# Editing a minibinder against an S1 motif domain-containing protein

The site on this bacterial S1 motif domain-containing protein posed a problem of mixed chemistry. Hydrophobic side chains lay among asparagines and acidic loop residues, so a binder had to cover nonpolar surface while accommodating groups that are costly to remove from water. The starting design was a helical minibinder of 69 residues.

Target sequence: MSSEEMNKRSIEEEPENVEFSEGDEVQIKVDQFTDLGIKAIINNKYYGLVYNNDIYKDLEIGDETTAYIKKIRDDNRIDLSLRKIGYGRIEDAKEKILKTLKNEGGFLALNDNSSPEEIKEKLEMSKGSFKKAIGGLYKERIIDITDKGIKIK

Starting binder: MNPVVAQIIRIFRKMVPDERREALRQRREVIRLGLRGQVLLNKILLAFLNVRHEYREMRRRRQQQQQQQ

Here is the predicted structure of the unmutated complex.
């Protein structure tokens, strides 16, 4: 196992709550890999943590990248996300649906009532993400949603 | 393919044999935690990122010592 020392000395602590709101875009520098996730320095001033569940891409110590304030805890610790809160996941789902539709000749036999299993098998996404994404695409007038499935307009 | 799995495979393929051996050892330790699904994959990815970092640091220190001697 590893006995590691997790030393954070001079740039720590107690972010000013007034400086950040949930969803704010910030610049981070990857500082350390930990058992809980990636510890990062926000705007060269505060520490935050990207938890394991949010780590989906290759990163190295010292990398600088954009992140978003996910939560400011009661003890002033900051949780970070590598994706824009709520928005980027739905846009990724929209893109995947459109790509699959185009590859399938403009039509998929999936709609609001399809089972989670059918959706996961065909698109590798949750039913919740699927429903939000097709709703957005429909409002944007990019697809039609019918009893038989969805299709490109 | 799951995007996290794709990242794990890509990182692993670029490792040298000693690195691969340690990465597989750490993957076995992560699996022993009983984690499942996406959480398991994310933690394996994190372990591989750390192994790569440690091996790059070891190589950098050795190179710096050779240049100073």
């Amino acid at each position: 196992m590893s006995s590691e020392e997790m030393n954070k000395r001079s740039i720590e602590e107690e972010p000013e709550n007034v400086e950040f709101s949930e969803g704010d875009e910030v610049q981070i520098k990857v500082d350390q890999f930990t058992d809980l996730g990636i510890k990062a320095i926000i705007n060269n001033k505060y520490y935050g943590l990207v938890y394991n569940n949010d780590i989906y891409k290759d990163l190295e110590i010292g990398d600088e990248t954009t992140a978003y304030i996910k939560k400011i805890r009661d003890d002033n610790r900051i949780d970070l996300s590598l994706r824009k809160i709520g928005y980027g996941r739905i846009e990724d789902a929209k893109e995947k649906i459109l790509k699959t539709l185009k590859n399938e000749g403009g039509f998929l036999a999936l709609n609001d009532n399809s089972s989670p299993e059918e959706i996961k098998e065909k698109l590798e996404m949750s039913k919740g993400s699927f429903k939000k994404a097709i709703g957005g695409l429909y409002k944007e007038r990019i697809i039609d949603i019918t009893d038989k499935g969805i299709k490109i307009k | 393919m799951n995007p996290v799995v794709a990242q794990i495979i890509r990182i692993f393929r670029k490792m040298v044999p000693d690195e691969r051996r340690e990465a597989l050892r750490q993957r076995r330790e992560v699996i022993r935690l009983g984690l499942r699904g996406q959480v398991l994959l994310n933690k394996i990815l994190l372990a591989f990122l750390n192994v790569r970092h440690e091996y790059r640091e070891m190589r950098r220190r050795r190179q710096q010592q050779q240049q100073q001697q």

None of these binders was made or assayed, and all structures and outcomes were computed.

## Round 1: N50Q

For the binder in complex with the target, N50Q was predicted to enhance affinity. Asn50, on binder helix 3, had rested against target Phe33, whereas Gln50 made no lasting contact and the pose shifted. On binder helix 1, Gln7 left target Lys57 to meet Ile55 and hydrogen-bond to the Asn52 backbone, and binder Lys14 gained a salt bridge to target Asp58. Binder Val4 and Ile11 lost target Tyr56 and Asp58, respectively. The benefit probably came from this repositioning, and N50Q was carried forward.

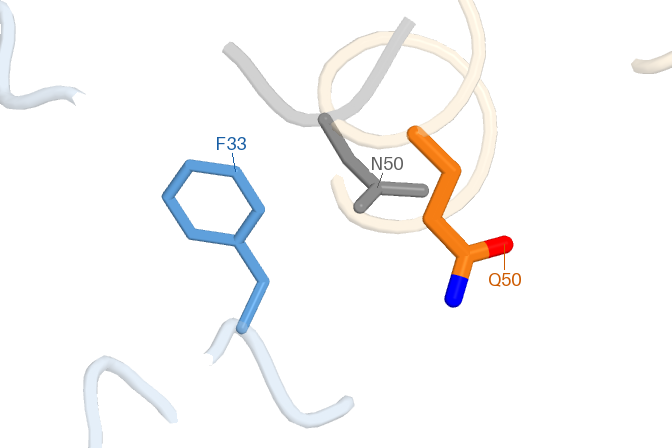
N50Q beside target Phe33, with the old side chain in gray, the new one in orange and the target in blue. Dashes in these pictures mark polar contacts in a single prediction; some don't hold up in repeat predictions, and the text doesn't count them.

## Round 2: L46F

The computed verdict on L46F was inconsequential. Leu46, on binder helix 3, touched target Phe33, Thr34 and Asp35, while Phe46 kept Phe33 and Thr34. An aromatic ring seemed to cover this patch about as well as leucine did, and the running best stood.

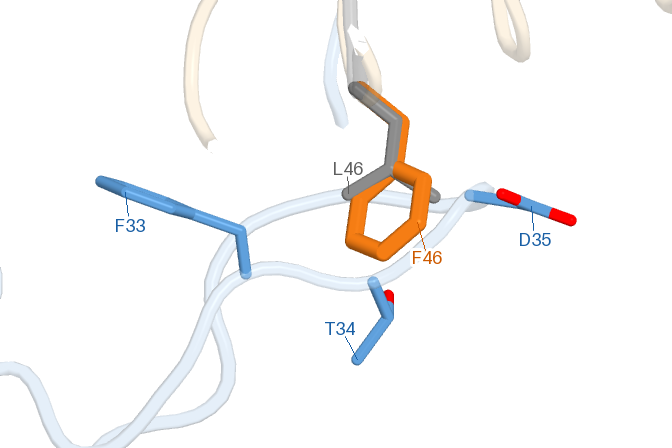
L46F with target Phe33, Thr34 and Asp35.

## Round 3: R10N

In silico, the R10N variant's affinity declined relative to the running best. Arg10, on binder helix 1, had formed a salt bridge with target Asp58, but the shorter Asn10 found no stable partner. The pose shifted, separating binder Gln7 from target Asn52 and Ile55, and binder Lys14 from Asp58. New contacts from binder Ile11 and Leu49 to Asp58, and from binder Lys43 to the target Asp35 backbone, apparently did not compensate. Asparagine may have lacked the reach to steady helix 1. The edit was dropped.

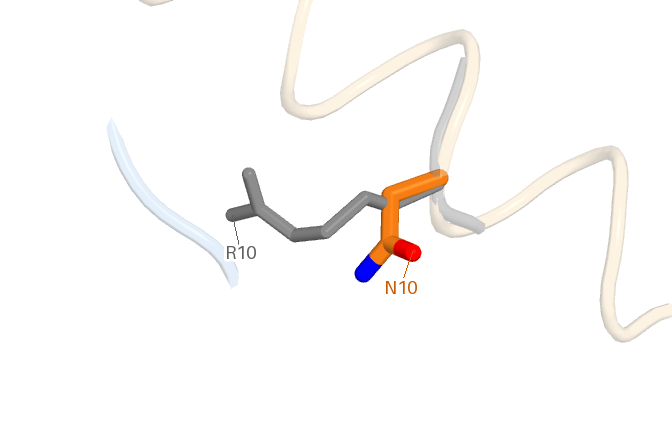
R10N, with the old binder laid onto the new pose and no target residue near enough to draw.

## Round 4: K14E

K14E versus the running best came out weaker in predicted binding. Lys14, on binder helix 1, had paired with target Asp58, whereas Glu14 held no contact, plausibly because the carboxylates repelled each other. In the shifted pose, binder Gln7 lost target Asn52 and Ile55, and binder Asn42 traded its hydrogen bond to Asn52 for one to the target Asn53 backbone. Binder Val4 and Ile11 regained target Tyr56 and Asp58. Lys14 was retained.

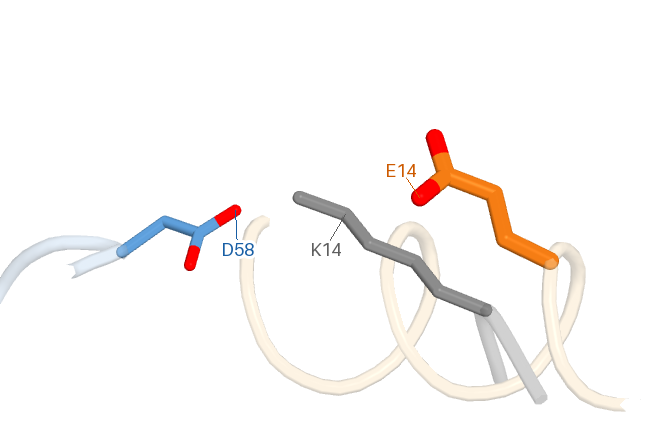
K14E with target Asp58.

## Round 5: L49R

Modelled binding by the L49R variant surpassed that of the running best. Leu49, on binder helix 3, had touched only target Phe33. Arg49 kept that contact, reached target Ile38 and hydrogen-bonded to target Asn52, although binder Arg52 lost its hydrogen bond to the target Leu59 backbone. Arginine likely suited this mixed surface because its long stem can lie along hydrophobic groups while its tip donates hydrogen bonds. L49R joined N50Q in the running best.

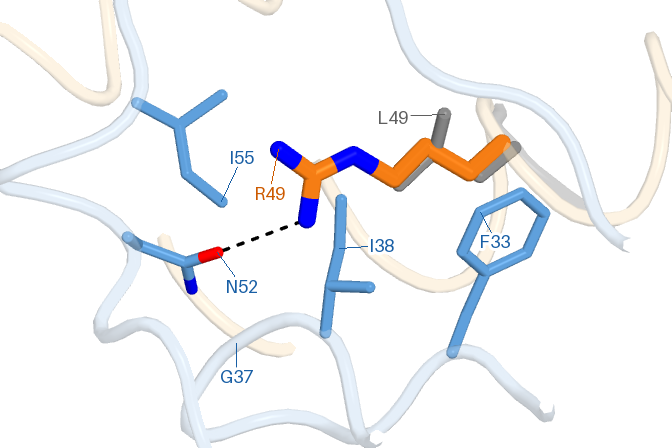
L49R among target Phe33, Gly37, Ile38, Asn52 and Ile55.

## Round 6: Q65R

With Q65R in place, the binder was predicted to match the running best. Position 65 lay near the far end of binder helix 3, where neither glutamine nor arginine engaged the target consistently. The added charge presumably had no partner, and the edit was not kept.

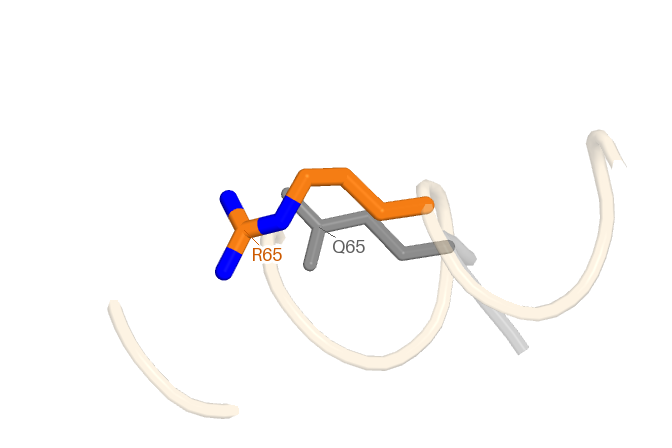
Q65R, with no target residue near enough to draw.

## Round 7: V5A, F12W and L46F

In the modelled complex, V5A, F12W and L46F together were affinity-neutral. Binder positions 5 and 12, on helix 1, had no persistent target contact before or after. Binder Phe46 again covered target Phe33 and Thr34 without Asp35, and binder Asn42 also lost Asp35. The interface changed little, and the running best remained.

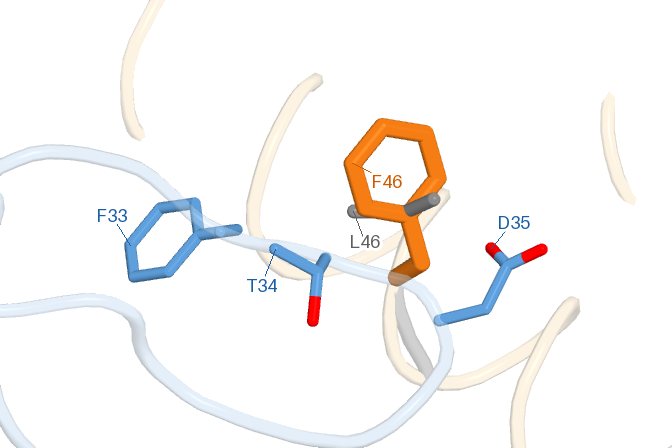
L46F with target Phe33, Thr34 and Asp35.

## Round 8: P3Y, N42R and R56M

The computed verdict on P3Y, N42R and R56M was severely detrimental. Pro3, on binder helix 1, had only grazed target Asn53. On helix 3, binder Asn42 had touched target Asp35 and hydrogen-bonded to Asn52, while binder Arg56 had formed a salt bridge with target Glu60. The variant could not be placed reliably, so its contacts were unknown. Crowding at position 42 or the lost charge at 56 could have mattered, but no edit was isolated. All were discarded.

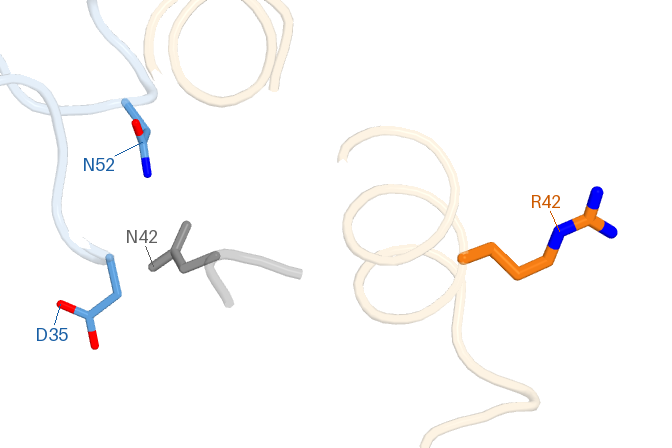
N42R near target Asp35 and Asn52, with the variant laid onto the earlier design's pose.

## Round 9: R10M

In silico, the R10M variant's affinity was on par with the running best. Binder Arg10's salt bridge to target Asp58 gave way to Met10 lying against target Lys57 and Asp58. Taken with R10N, this suggested that reaching the loop mattered more here than carrying a charge. The running best kept Arg10.

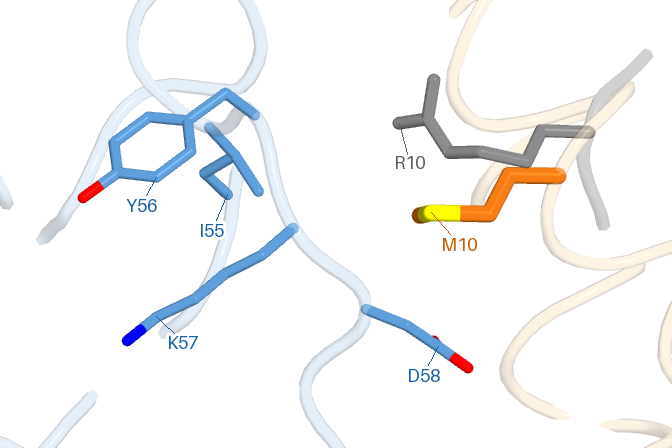
R10M with target Ile55, Tyr56, Lys57 and Asp58.

## Round 10: L46F

L46F versus the running best, which now carried Arg49, was equivalent in predicted binding. Binder Phe46 kept the leucine's contacts with target Phe33 and Thr34, while both it and binder Asn42 lost target Asp35. Having Arg49 a helical turn away did not appear to make the ring more useful, and the edit was set aside.

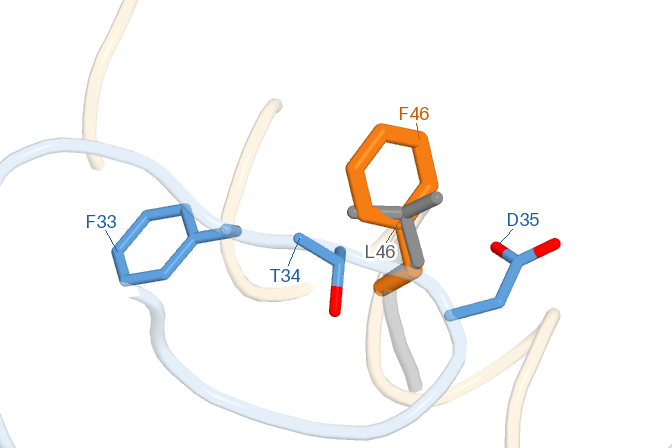
L46F beside target Phe33, Thr34 and Asp35.

## Round 11: K43E

Predicted binding by the K43E variant trailed that of the running best by a wide margin. Lys43, on binder helix 3, had formed a salt bridge with target Asp35, and with Glu43 no dependable pose emerged. Reversing the charge probably turned attraction to this loop into repulsion. Lys43 stayed.

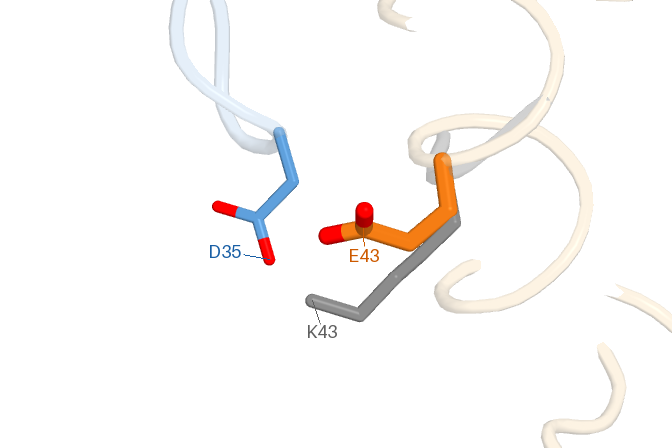
K43E near target Asp35, with the variant laid onto the earlier design's pose.

## Round 12: R10M, K14R and L46F

With R10M, K14R and L46F in place, the binder was predicted to outbind the running best. Binder Met10 rested on target Asp58 in place of the old salt bridge, while binder Arg14 preserved the lysine's salt bridge to Asp58 and also packed against it. Binder Phe46 covered target Phe33 and Thr34. Binder Pro3 settled against target Asn53, and binder positions 42 and 46 lost target Asp35.

R10M and L46F had each been neutral alone, but K14R was never tried separately, so the gain could have reflected either arginine's broader contact or cooperation among the edits. All three were carried forward.

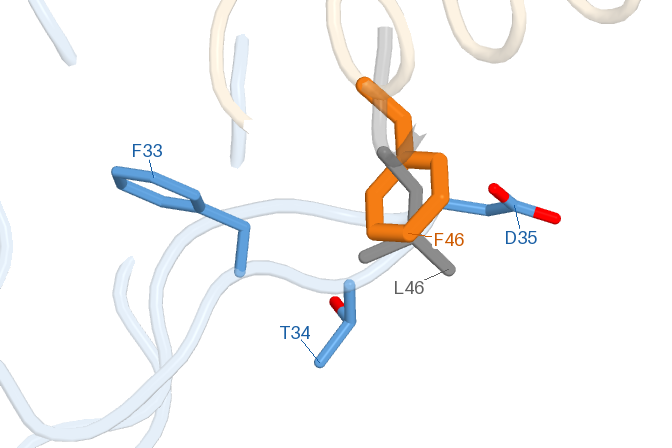
L46F with target Phe33, Thr34 and Asp35.

## Round 13: V4L, M10N and L45Q

In the modelled complex, V4L, M10N and L45Q together sharply reduced affinity. Binder Leu4 added target Asn53 to the valine's contact with Asn52, while binder Asn10 lost target Asp58. On helix 3, binder Gln45 touched Asn52 as leucine had. Elsewhere, binder Arg49 gained target Ile55 and binder Arg52 lost target Glu60. The short side chain at position 10 echoed round 3, and a polar amide at 45 may have been costly to bury, but the effects could not be separated. The set was dropped.

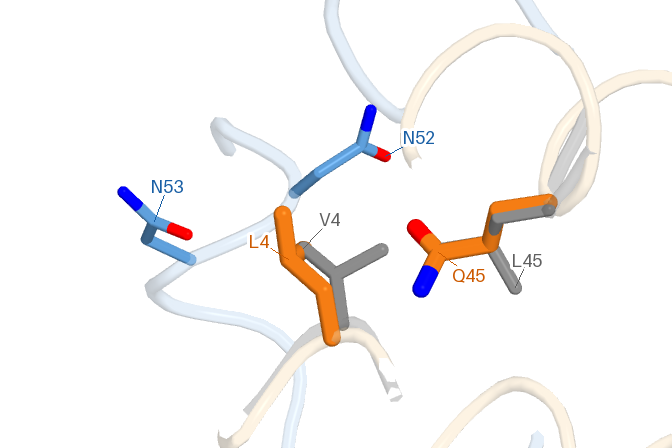
V4L and L45Q with target Asn52 and Asn53, the old binder laid onto the new pose.

## Round 14: K43E

The computed verdict on K43E, applied to the updated running best, was again severely detrimental. The edit removed binder Lys43, the salt-bridge partner of target Asp35, and left no trustworthy pose. The round 12 edits apparently could not offset the likely repulsion, so Lys43 was retained.

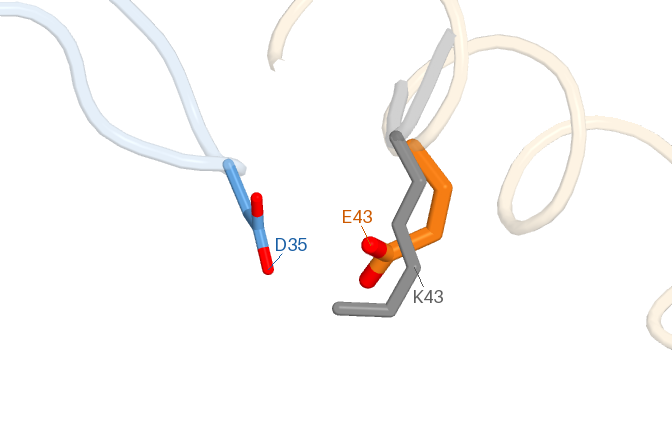
K43E beside target Asp35, with the variant superimposed on the earlier design's pose.

## Round 15: H53R

In silico, the H53R variant's affinity declined steeply relative to the running best. His53, on binder helix 3, had leaned on target Ile61, and Arg53 touched both Ile61 and target Phe33. These contacts did not explain the loss, though placing a full charge between hydrophobic side chains may have carried a desolvation cost. His53 stayed.

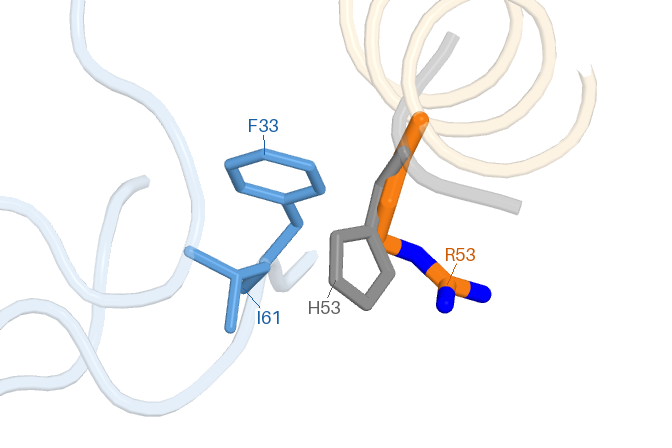
H53R with target Phe33 and Ile61.

## Round 16: I11M

I11M versus the running best was weaker in predicted binding. On binder helix 1, both Ile11 and Met11 only brushed target Asp58, and binder Arg56 gained packing against target Glu60. Nothing in the contacts accounted for the decline, and the edit was discarded.

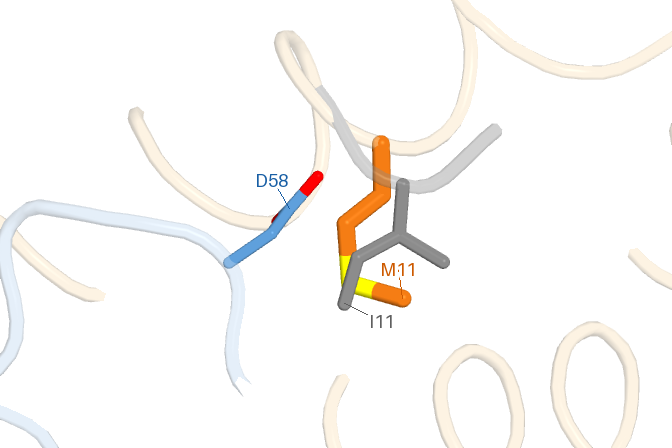
I11M with target Asp58.

## Round 17: F46Y

Modelled binding by the F46Y variant resembled that of the running best. Binder Tyr46 lay against target Phe33 and Thr34 just as phenylalanine had, and its hydroxyl gained no hydrogen bond to the target. Phe46 was kept.

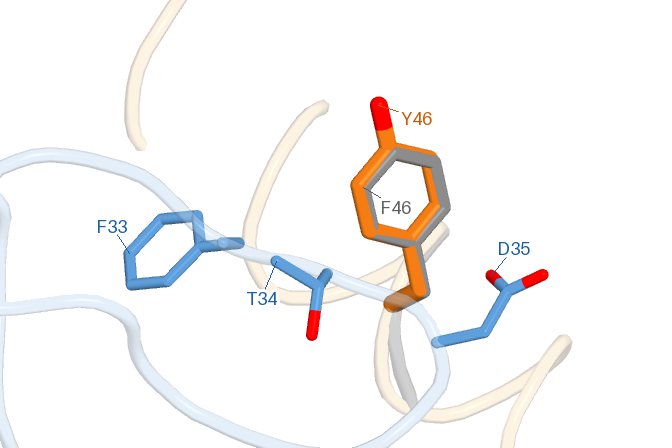
F46Y with target Phe33, Thr34 and Asp35.

## The final design

The best design overall came from round 12 and carried R10M, K14R, L46F, L49R and N50Q. It was predicted to bind far better than the start, with a confidently modelled interface.

Final binder: MNPVVAQIIMIFRRMVPDERREALRQRREVIRLGLRGQVLLNKILFAFRQVRHEYREMRRRRQQQQQQQ

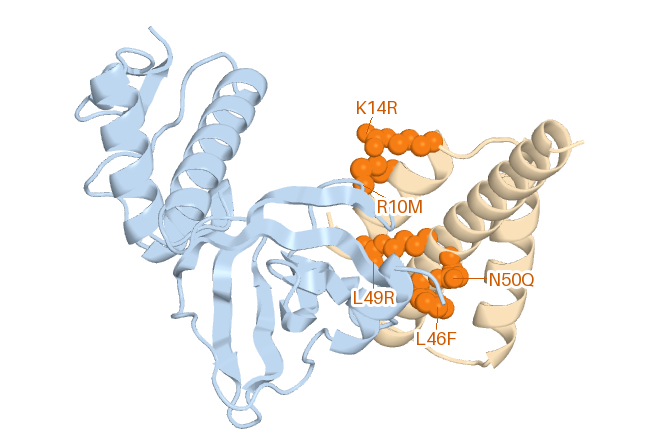
The whole final complex, with the target in pale blue, the binder in pale orange and the side chains that differ from the start as orange spheres.

## What this target wants from a binder

The predictions favored positive side chains placed opposite the target's acidic loops. Binder Lys43 paired with target Asp35, binder Arg14 and Arg52 with target Asp58, and binder Arg56 with target Glu60. The evidence was clearest at positions 14 and 43, since 52 was never edited and 56 never alone. Binder position 10 accepted a long side chain reaching Asp58, whether arginine or methionine.

Around target Phe33, the predictions favored arginine at binder position 49, where it combined hydrophobic contact with a hydrogen bond to target Asn52, and glutamine over asparagine at 50, probably through the pose. Leucine, phenylalanine and tyrosine served comparably at 46. Binder Gln7 and Asn42 also hydrogen-bonded to Asn52, with binder Val4 and Leu45 packed against it.

The predictions disfavored glutamate at binder positions 14 and 43, asparagine at 10, methionine at 11 and arginine at 53, as well as the combinations in rounds 8 and 13. Extra positive charge was no general remedy on this acidic site: it appeared useful only where the side chain had a specific polar partner.